The target was the bleomycin resistance protein from Rhodobacterales: MSAPDLSVLPVLRSPDLDGTQAFYETQLGFVPERVTPDYLILRRSGIELHFCPPDVRDGRATESSCYIRGGGIDALYDEFTARGVAGLRPFVHRPWGMFEFYLSDPWGVLLKFGRSDREGGAPQSLRG

The starting design was a 64-residue minibinder: RLLIEGLVIVASFIIDGRPRYIAQDEDMRYHAVREDGTAEEISDREMRRRLAEGYRELARRARQ

The predicted pose of the binder on its target:
């Protein structure tokens, strides 16, 4: 049974949507939908990111970030590591009970990935 | 895929007819690698700038 609900989708900024599409598609496995020359949607495994050009009057566009949560982030980390994705930072165990890793894209967008340490044991990269 | 011991190539592009490489070492630091295999450590900011240039060129060529 489906009920109406609200969701939140990040709208991130990039000065080069063609380059952004190429990076996310080839390196991060997103599927692109170019809605207009100035609007790009990237989807993967329940993740949906929207991109548009920066507002030159608002420099905040170059500091875009979002937080991606879920137990599926372990598999993403393993894939990104195996592919050698530039900008990938290692998993860390945060003192507040999260396993997290970050990925910076070439244009300054920060993707944060996190899951509770109650959603499973330590990621493979942290097992010792 | 080691090009030099301790470095792993994470990106390559053709810019102005020449290959350009970015590699990462075991301490997660980035290096610009030349055709002759010599490498120069670069900052994260410079790494991102070079990647952005490479993807811009890649996308430009795909439109040709």
């Amino acid at each position: 049974m489906s009920a109406p609900d609200l969701s939140v989708l990040p709208v991130l900024r990039s000065p080069d949507l063609d380059g952004t599409q190429a990076f996310y598609e080839t390196q991060l496995g997103f599927v692109p939908e170019r809605v207009t020359p100035d609007y790009l949607i990237l989807r993967r495994s329940g993740i949906e990111l929207h991109f548009c050009p920066p507002d030159v009057r608002d420099g905040r566009a170059t500091e875009s970030s979002c937080y991606i949560r879920g137990g599926g982030i372990d598999a993403l980390y393993d894939e990104f590591t195996a592919r050698g994705v530039a900008g990938l930072r290692p998993f860390v165990h945060r003192p507040w009970g999260m396993f997290e890793f970050y990925l910076s894209d070439p244009w300054g967008v920060l993707l944060k990935f996190g899951r509770s340490d109650r959603e499973g044991g330590a990621p493979q990269s942290l097992r010792g | 895929r080691l090009l030099i011991e301790g470095l792993v190539i994470v990106a390559s592009f053709i810019i102005d007819g020449r290959p350009r490489y970015i590699a990462q070492d075991e301490d997660m630091r980035y290096h610009a690698v030349r055709e002759d295999g010599t490498a120069e450590e670069i900052s994260d900011r410079e790494m991102r700038r070079r990647l952005a240039e490479g993807y811009r060129e890649l996308a430009r060529r795909a439109r040709q």

All structures and binding outcomes described here were computed predictions rather than measurements.

The first design carried Y55N in the binder's helix, where the tyrosine had rested against target G19, A22, F23 and W107. Placed in the starting design, which served as the initial reference, the substitution seemed highly unfavorable to predicted binding. No reliable complex could be modelled, perhaps because a small polar amide could not cover this largely nonpolar patch.

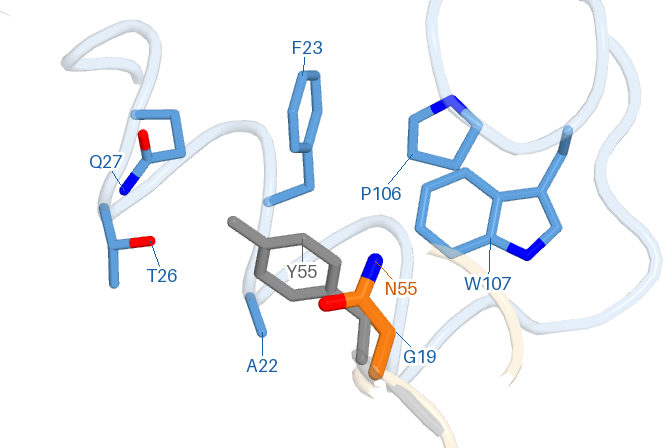
Y55N overlaid on the reference pose (old side chain gray, new orange, target residues blue), with target G19, A22, F23 and W107. In every panel, a dashed line is a polar contact in that particular model; some don't hold up in repeat predictions, and the text doesn't count them.

The next substitution, L58W, enlarged a helix residue that had only grazed target A22. It appeared to impair predicted binding severely. The binder's placement became uncertain, suggesting that an indole fitted poorly at this edge of the interface.

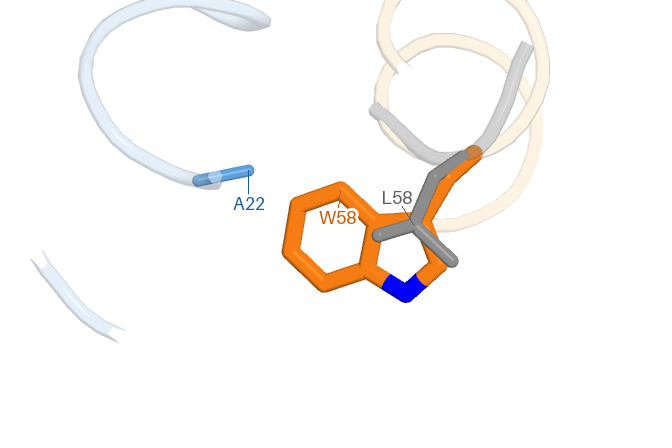
L58W overlaid on the reference pose, with target A22.

M47Y and Y55L together replaced a helix methionine that had brushed target A86 and G87, and the tyrosine lying against target F23, W107 and their neighbors. This design was predicted to underperform the reference by far, and no dependable interface emerged. Leucine may have been a poor substitute for the aromatic ring, although M47Y could also have been responsible.

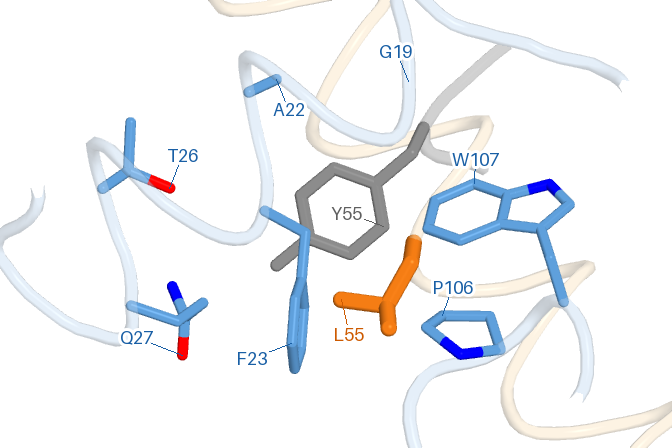
Y55L with target G19, A22, F23 and W107.

The binder was then changed by E5N, at a loop position without lasting target contact, and R63K, at a helix position salt-bridged to target D18. Predicted binding was enhanced, and this design became the reference. Lysine preserved the positive charge and the bridge, while N5 formed no stable contact, so the contacts did not explain the gain.

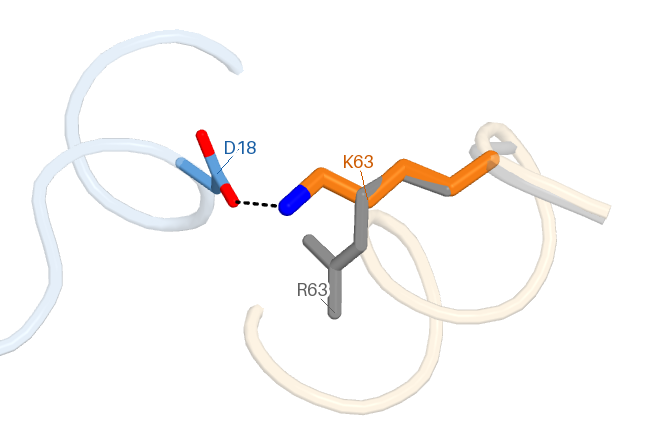
R63K with target D18.

L51Y and A52W enlarged adjacent helix residues, the first in contact with target A86 and P106, the second with target W107. Next to the reference, the variant was predicted to bind far worse. It could not be placed reliably, possibly because one or both rings held the helix away from the target.

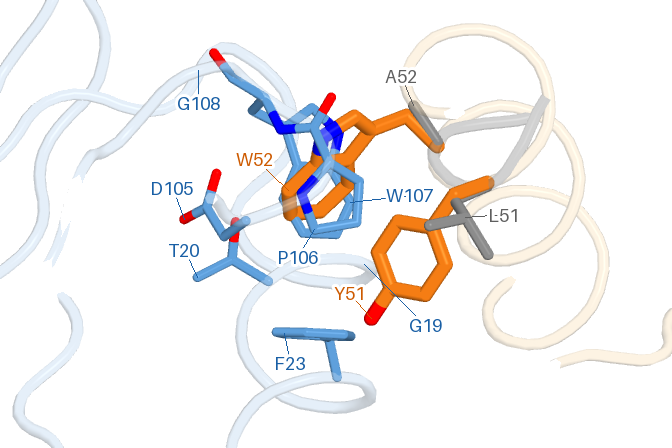
L51Y and A52W overlaid on the reference pose, with target F23, P106 and W107.

Elsewhere in the helix, D44Y replaced a salt-bridge partner of target R89, and R56G removed a side chain that had skimmed target D16. With both in the binder, predicted affinity fell. Y44 hydrogen-bonded to target S104, binder Y55 reached target Q27, and binder R60 paired with target D16, while binder M28 left target P90. The new contacts may not have offset the lost charge pair or glycine's tendency to loosen a helix.

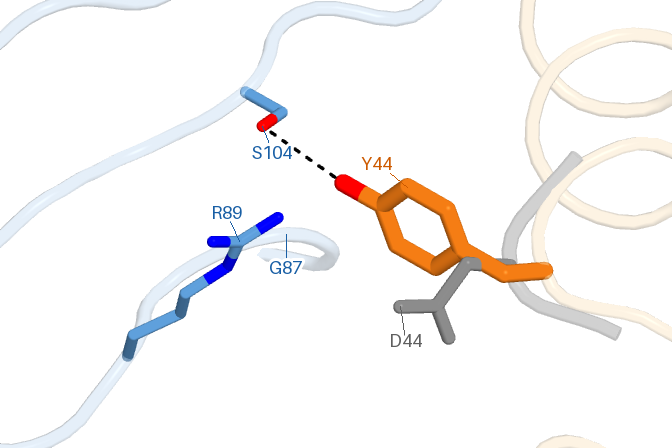
D44Y with target G87, R89 and S104.

R1K altered the binder's first residue, which had hydrogen-bonded to the backbone of target T81, and R56I altered the helix residue near target D16. In the reference, this pair seemed strongly unfavorable to predicted binding. No trustworthy complex resulted. Loss of arginine's hydrogen-bonding geometry and the introduction of a β-branched residue into the helix were both plausible causes.

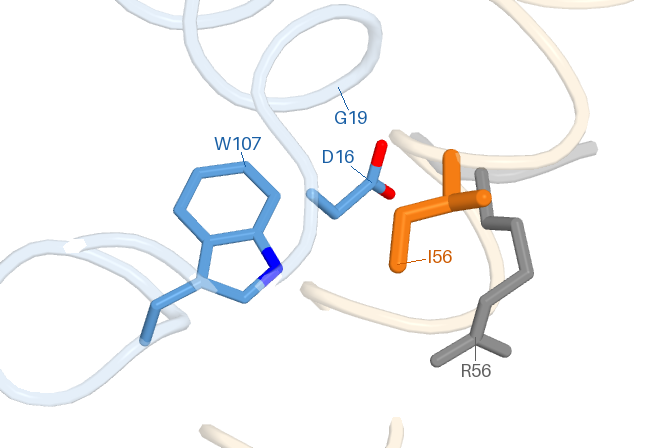
R56I overlaid on the reference pose, with target D16, G19 and W107.

V10N put an amide on the binder's first strand, where valine had lain against target loop residues G84 and A86. It appeared to improve predicted binding and was carried forward. N10 kept the contact with target A86 and hydrogen-bonded to the backbone of target G84, probably satisfying an exposed polar group as valine could not. Binder Y30 took over from binder L51 in touching target A86, and binder Y55 reached target Q27.

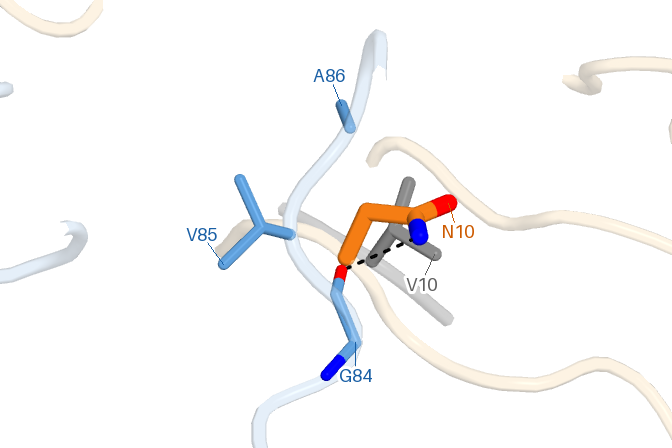
V10N with target G84, V85 and A86.

On the same strand, V8A shortened a residue with no persistent target contact, and I9V shortened one that had just reached target G84. The binder carrying both was predicted to outperform the reference by a wide margin, and replaced it. Neither new residue touched the target consistently, but binder R1 settled against target G84, and binder R56 lost a salt bridge to target D16. The benefit was probably indirect, perhaps through the seating of the strand, and could not be assigned to either substitution.

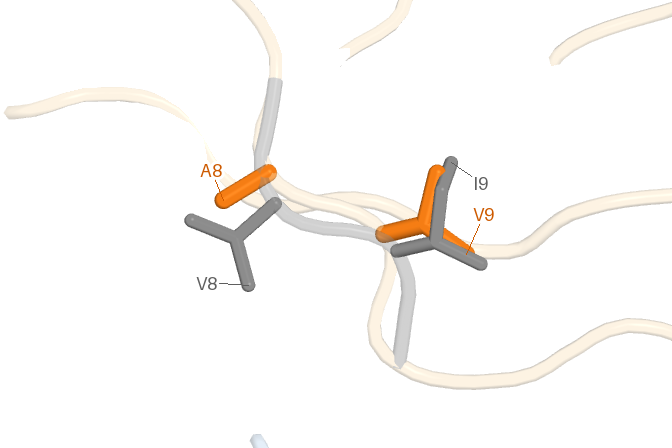
V8A and I9V, with no target residue near enough to be drawn.

The binder was next changed by N10G, removing the side chain that had bonded to target G84 and leaned on target A86. A large predicted impairment followed. Glycine made only glancing contact with target Q27, R83 and G84, and binder R1 left target G84, although binder L51 regained target A86. The loss was consistent with the amide anchoring the strand to this loop.

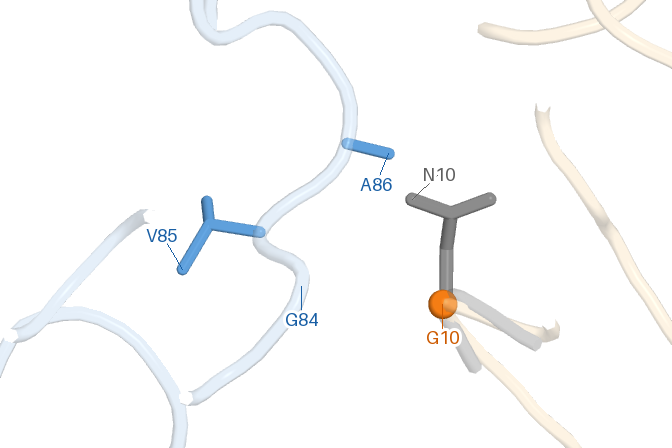
N10G with target G84, V85 and A86.

N10V restored the original valine in place of the same asparagine, the partner of target G84 and A86. Compared with the reference, this variant was expected to bind much worse. Valine retained target A86 but lacked the hydrogen bond, and binder R1 and Y30 lost their contacts with target G84 and A86, respectively. Similar bulk apparently could not replace the polar group.

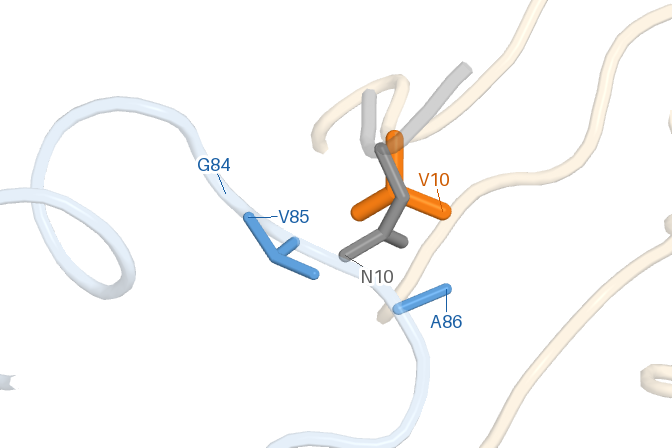
N10V with target G84, V85 and A86.

Y30L replaced a third-strand tyrosine that had touched target A86 and hydrogen-bonded to the backbone of target G87, while A59N replaced a helix alanine set against target D18. When both were introduced, computed affinity dropped sharply, and no well-defined complex remained. Leucine's lack of a hydroxyl or crowding by the asparagine might have accounted for this.

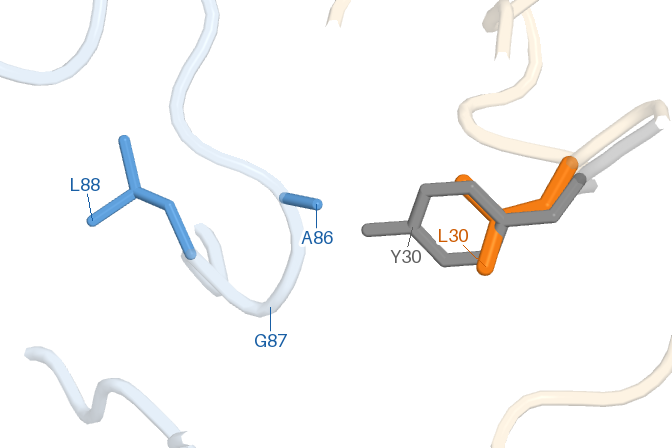
Y30L with target A86, G87 and L88.

N10F exchanged the amide at target G84 and A86 for a ring, and R48K shortened a helix residue lying against target P106. Together they seemed very unfavorable to modelled binding. The interface could not be predicted with confidence. Like glycine and valine, phenylalanine offered no side-chain hydrogen bond, a likely cause, though R48K may have contributed.

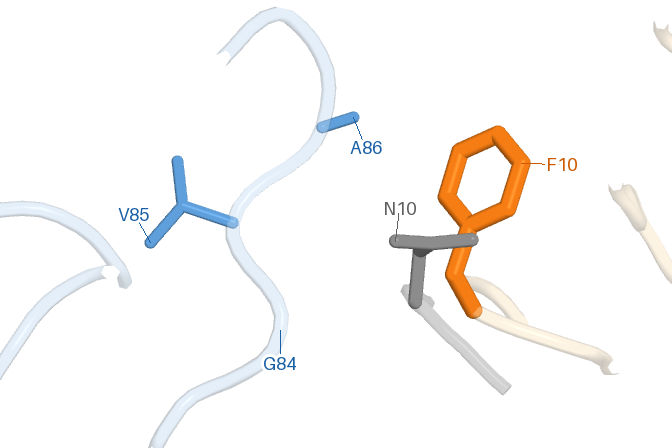
N10F with target G84, V85 and A86.

N10V and K63R reverted the residue at target G84 and A86 and the one paired with target D18. The combination appeared to weaken predicted binding greatly. R63 maintained the salt bridge, V10 touched target G84 without a hydrogen bond, and binder R1 lost that same partner. Because N10V alone had caused a large loss, little could be inferred about K63R.

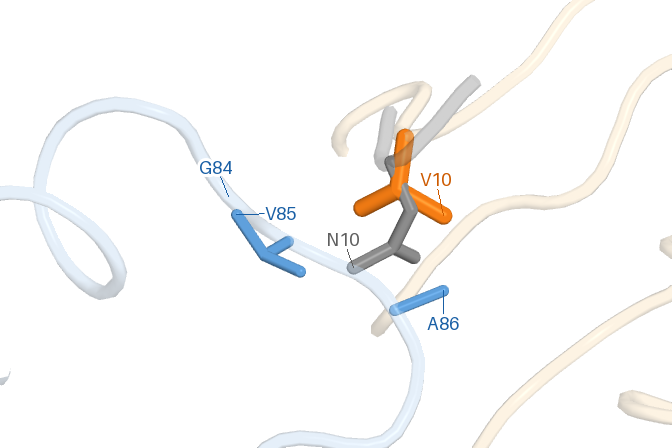
N10V with target G84, V85 and A86.

R48M and L58M placed methionines in the helix, where arginine had met target P106 and leucine had lightly touched target A22. This design roughly matched the reference in predicted binding and was not retained. Both contacts persisted, and binder R56 came to rest against target D16. Position 48 thus seemed to rely more on a long aliphatic chain than on charge.

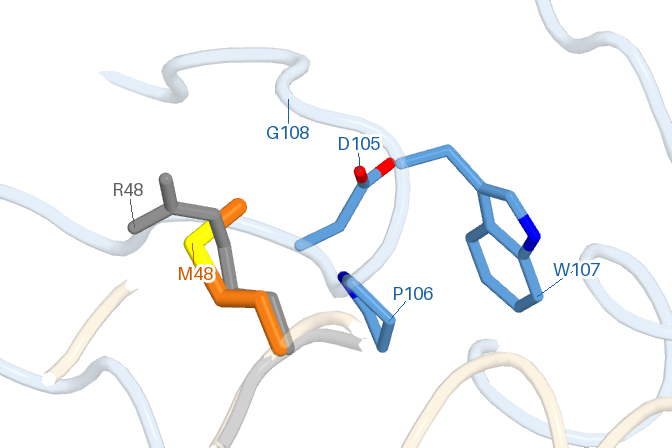
R48M with target D105, P106, W107 and G108.

The binder was also changed by A52Y, at the alanine facing target W107, and K63Y, at the lysine bridged to target D18. The predicted result was a severe impairment, with no reliable binding arrangement. Tyrosine could not supply the charge at position 63 and may, like tryptophan, have been too large at position 52, but these effects were not separated.

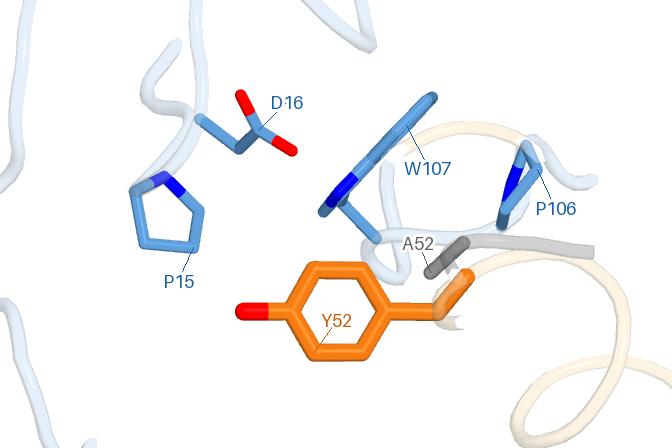
A52Y with target P15, D16, P106 and W107.

The best design overall combined E5N, V8A, I9V, V10N and R63K, and was predicted to bind far better than the starting design. Its sequence was: RLLINGLAVNASFIIDGRPRYIAQDEDMRYHAVREDGTAEEISDREMRRRLAEGYRELARRAKQ

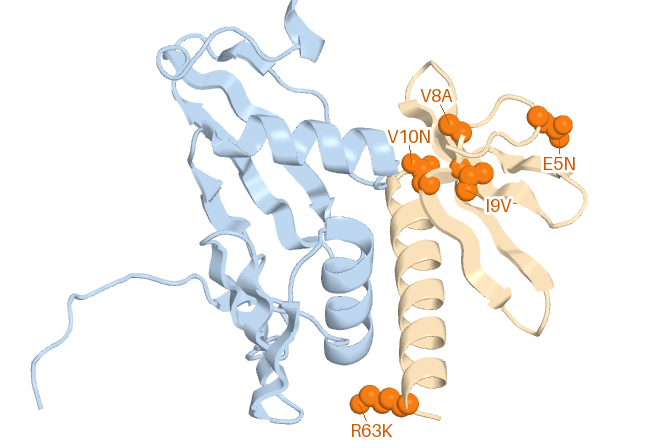
The final complex, with the target pale blue, the binder pale orange and side chains differing from the start as orange spheres.

Taken together, the predictions favored a binder whose strands offered hydrogen bonds to the target's loop backbone, with N10 engaging target G84, Y30 engaging target G87, and both touching target A86. Asparagine at position 10 was the best-supported choice. Smaller residues at positions 8 and 9 were favored as a pair, accompanied by contact between binder R1 and target G84.

Along the helix, the favored design placed the aromatic Y55 over target G19, A22, F23 and W107, with L51 and a long side chain at position 48, arginine or methionine, against target P106. It kept alanines at positions 52 and 59, facing target W107 and D18, and a positive charge at position 63 for target D18. The predictions argued directly against glycine or valine at position 10, asparagine at 55 and tryptophan at 58. Less certainly, because the evidence came from paired substitutions, they discouraged aromatic residues at 51 and 52 and the replacement of Y30, D44 or R56.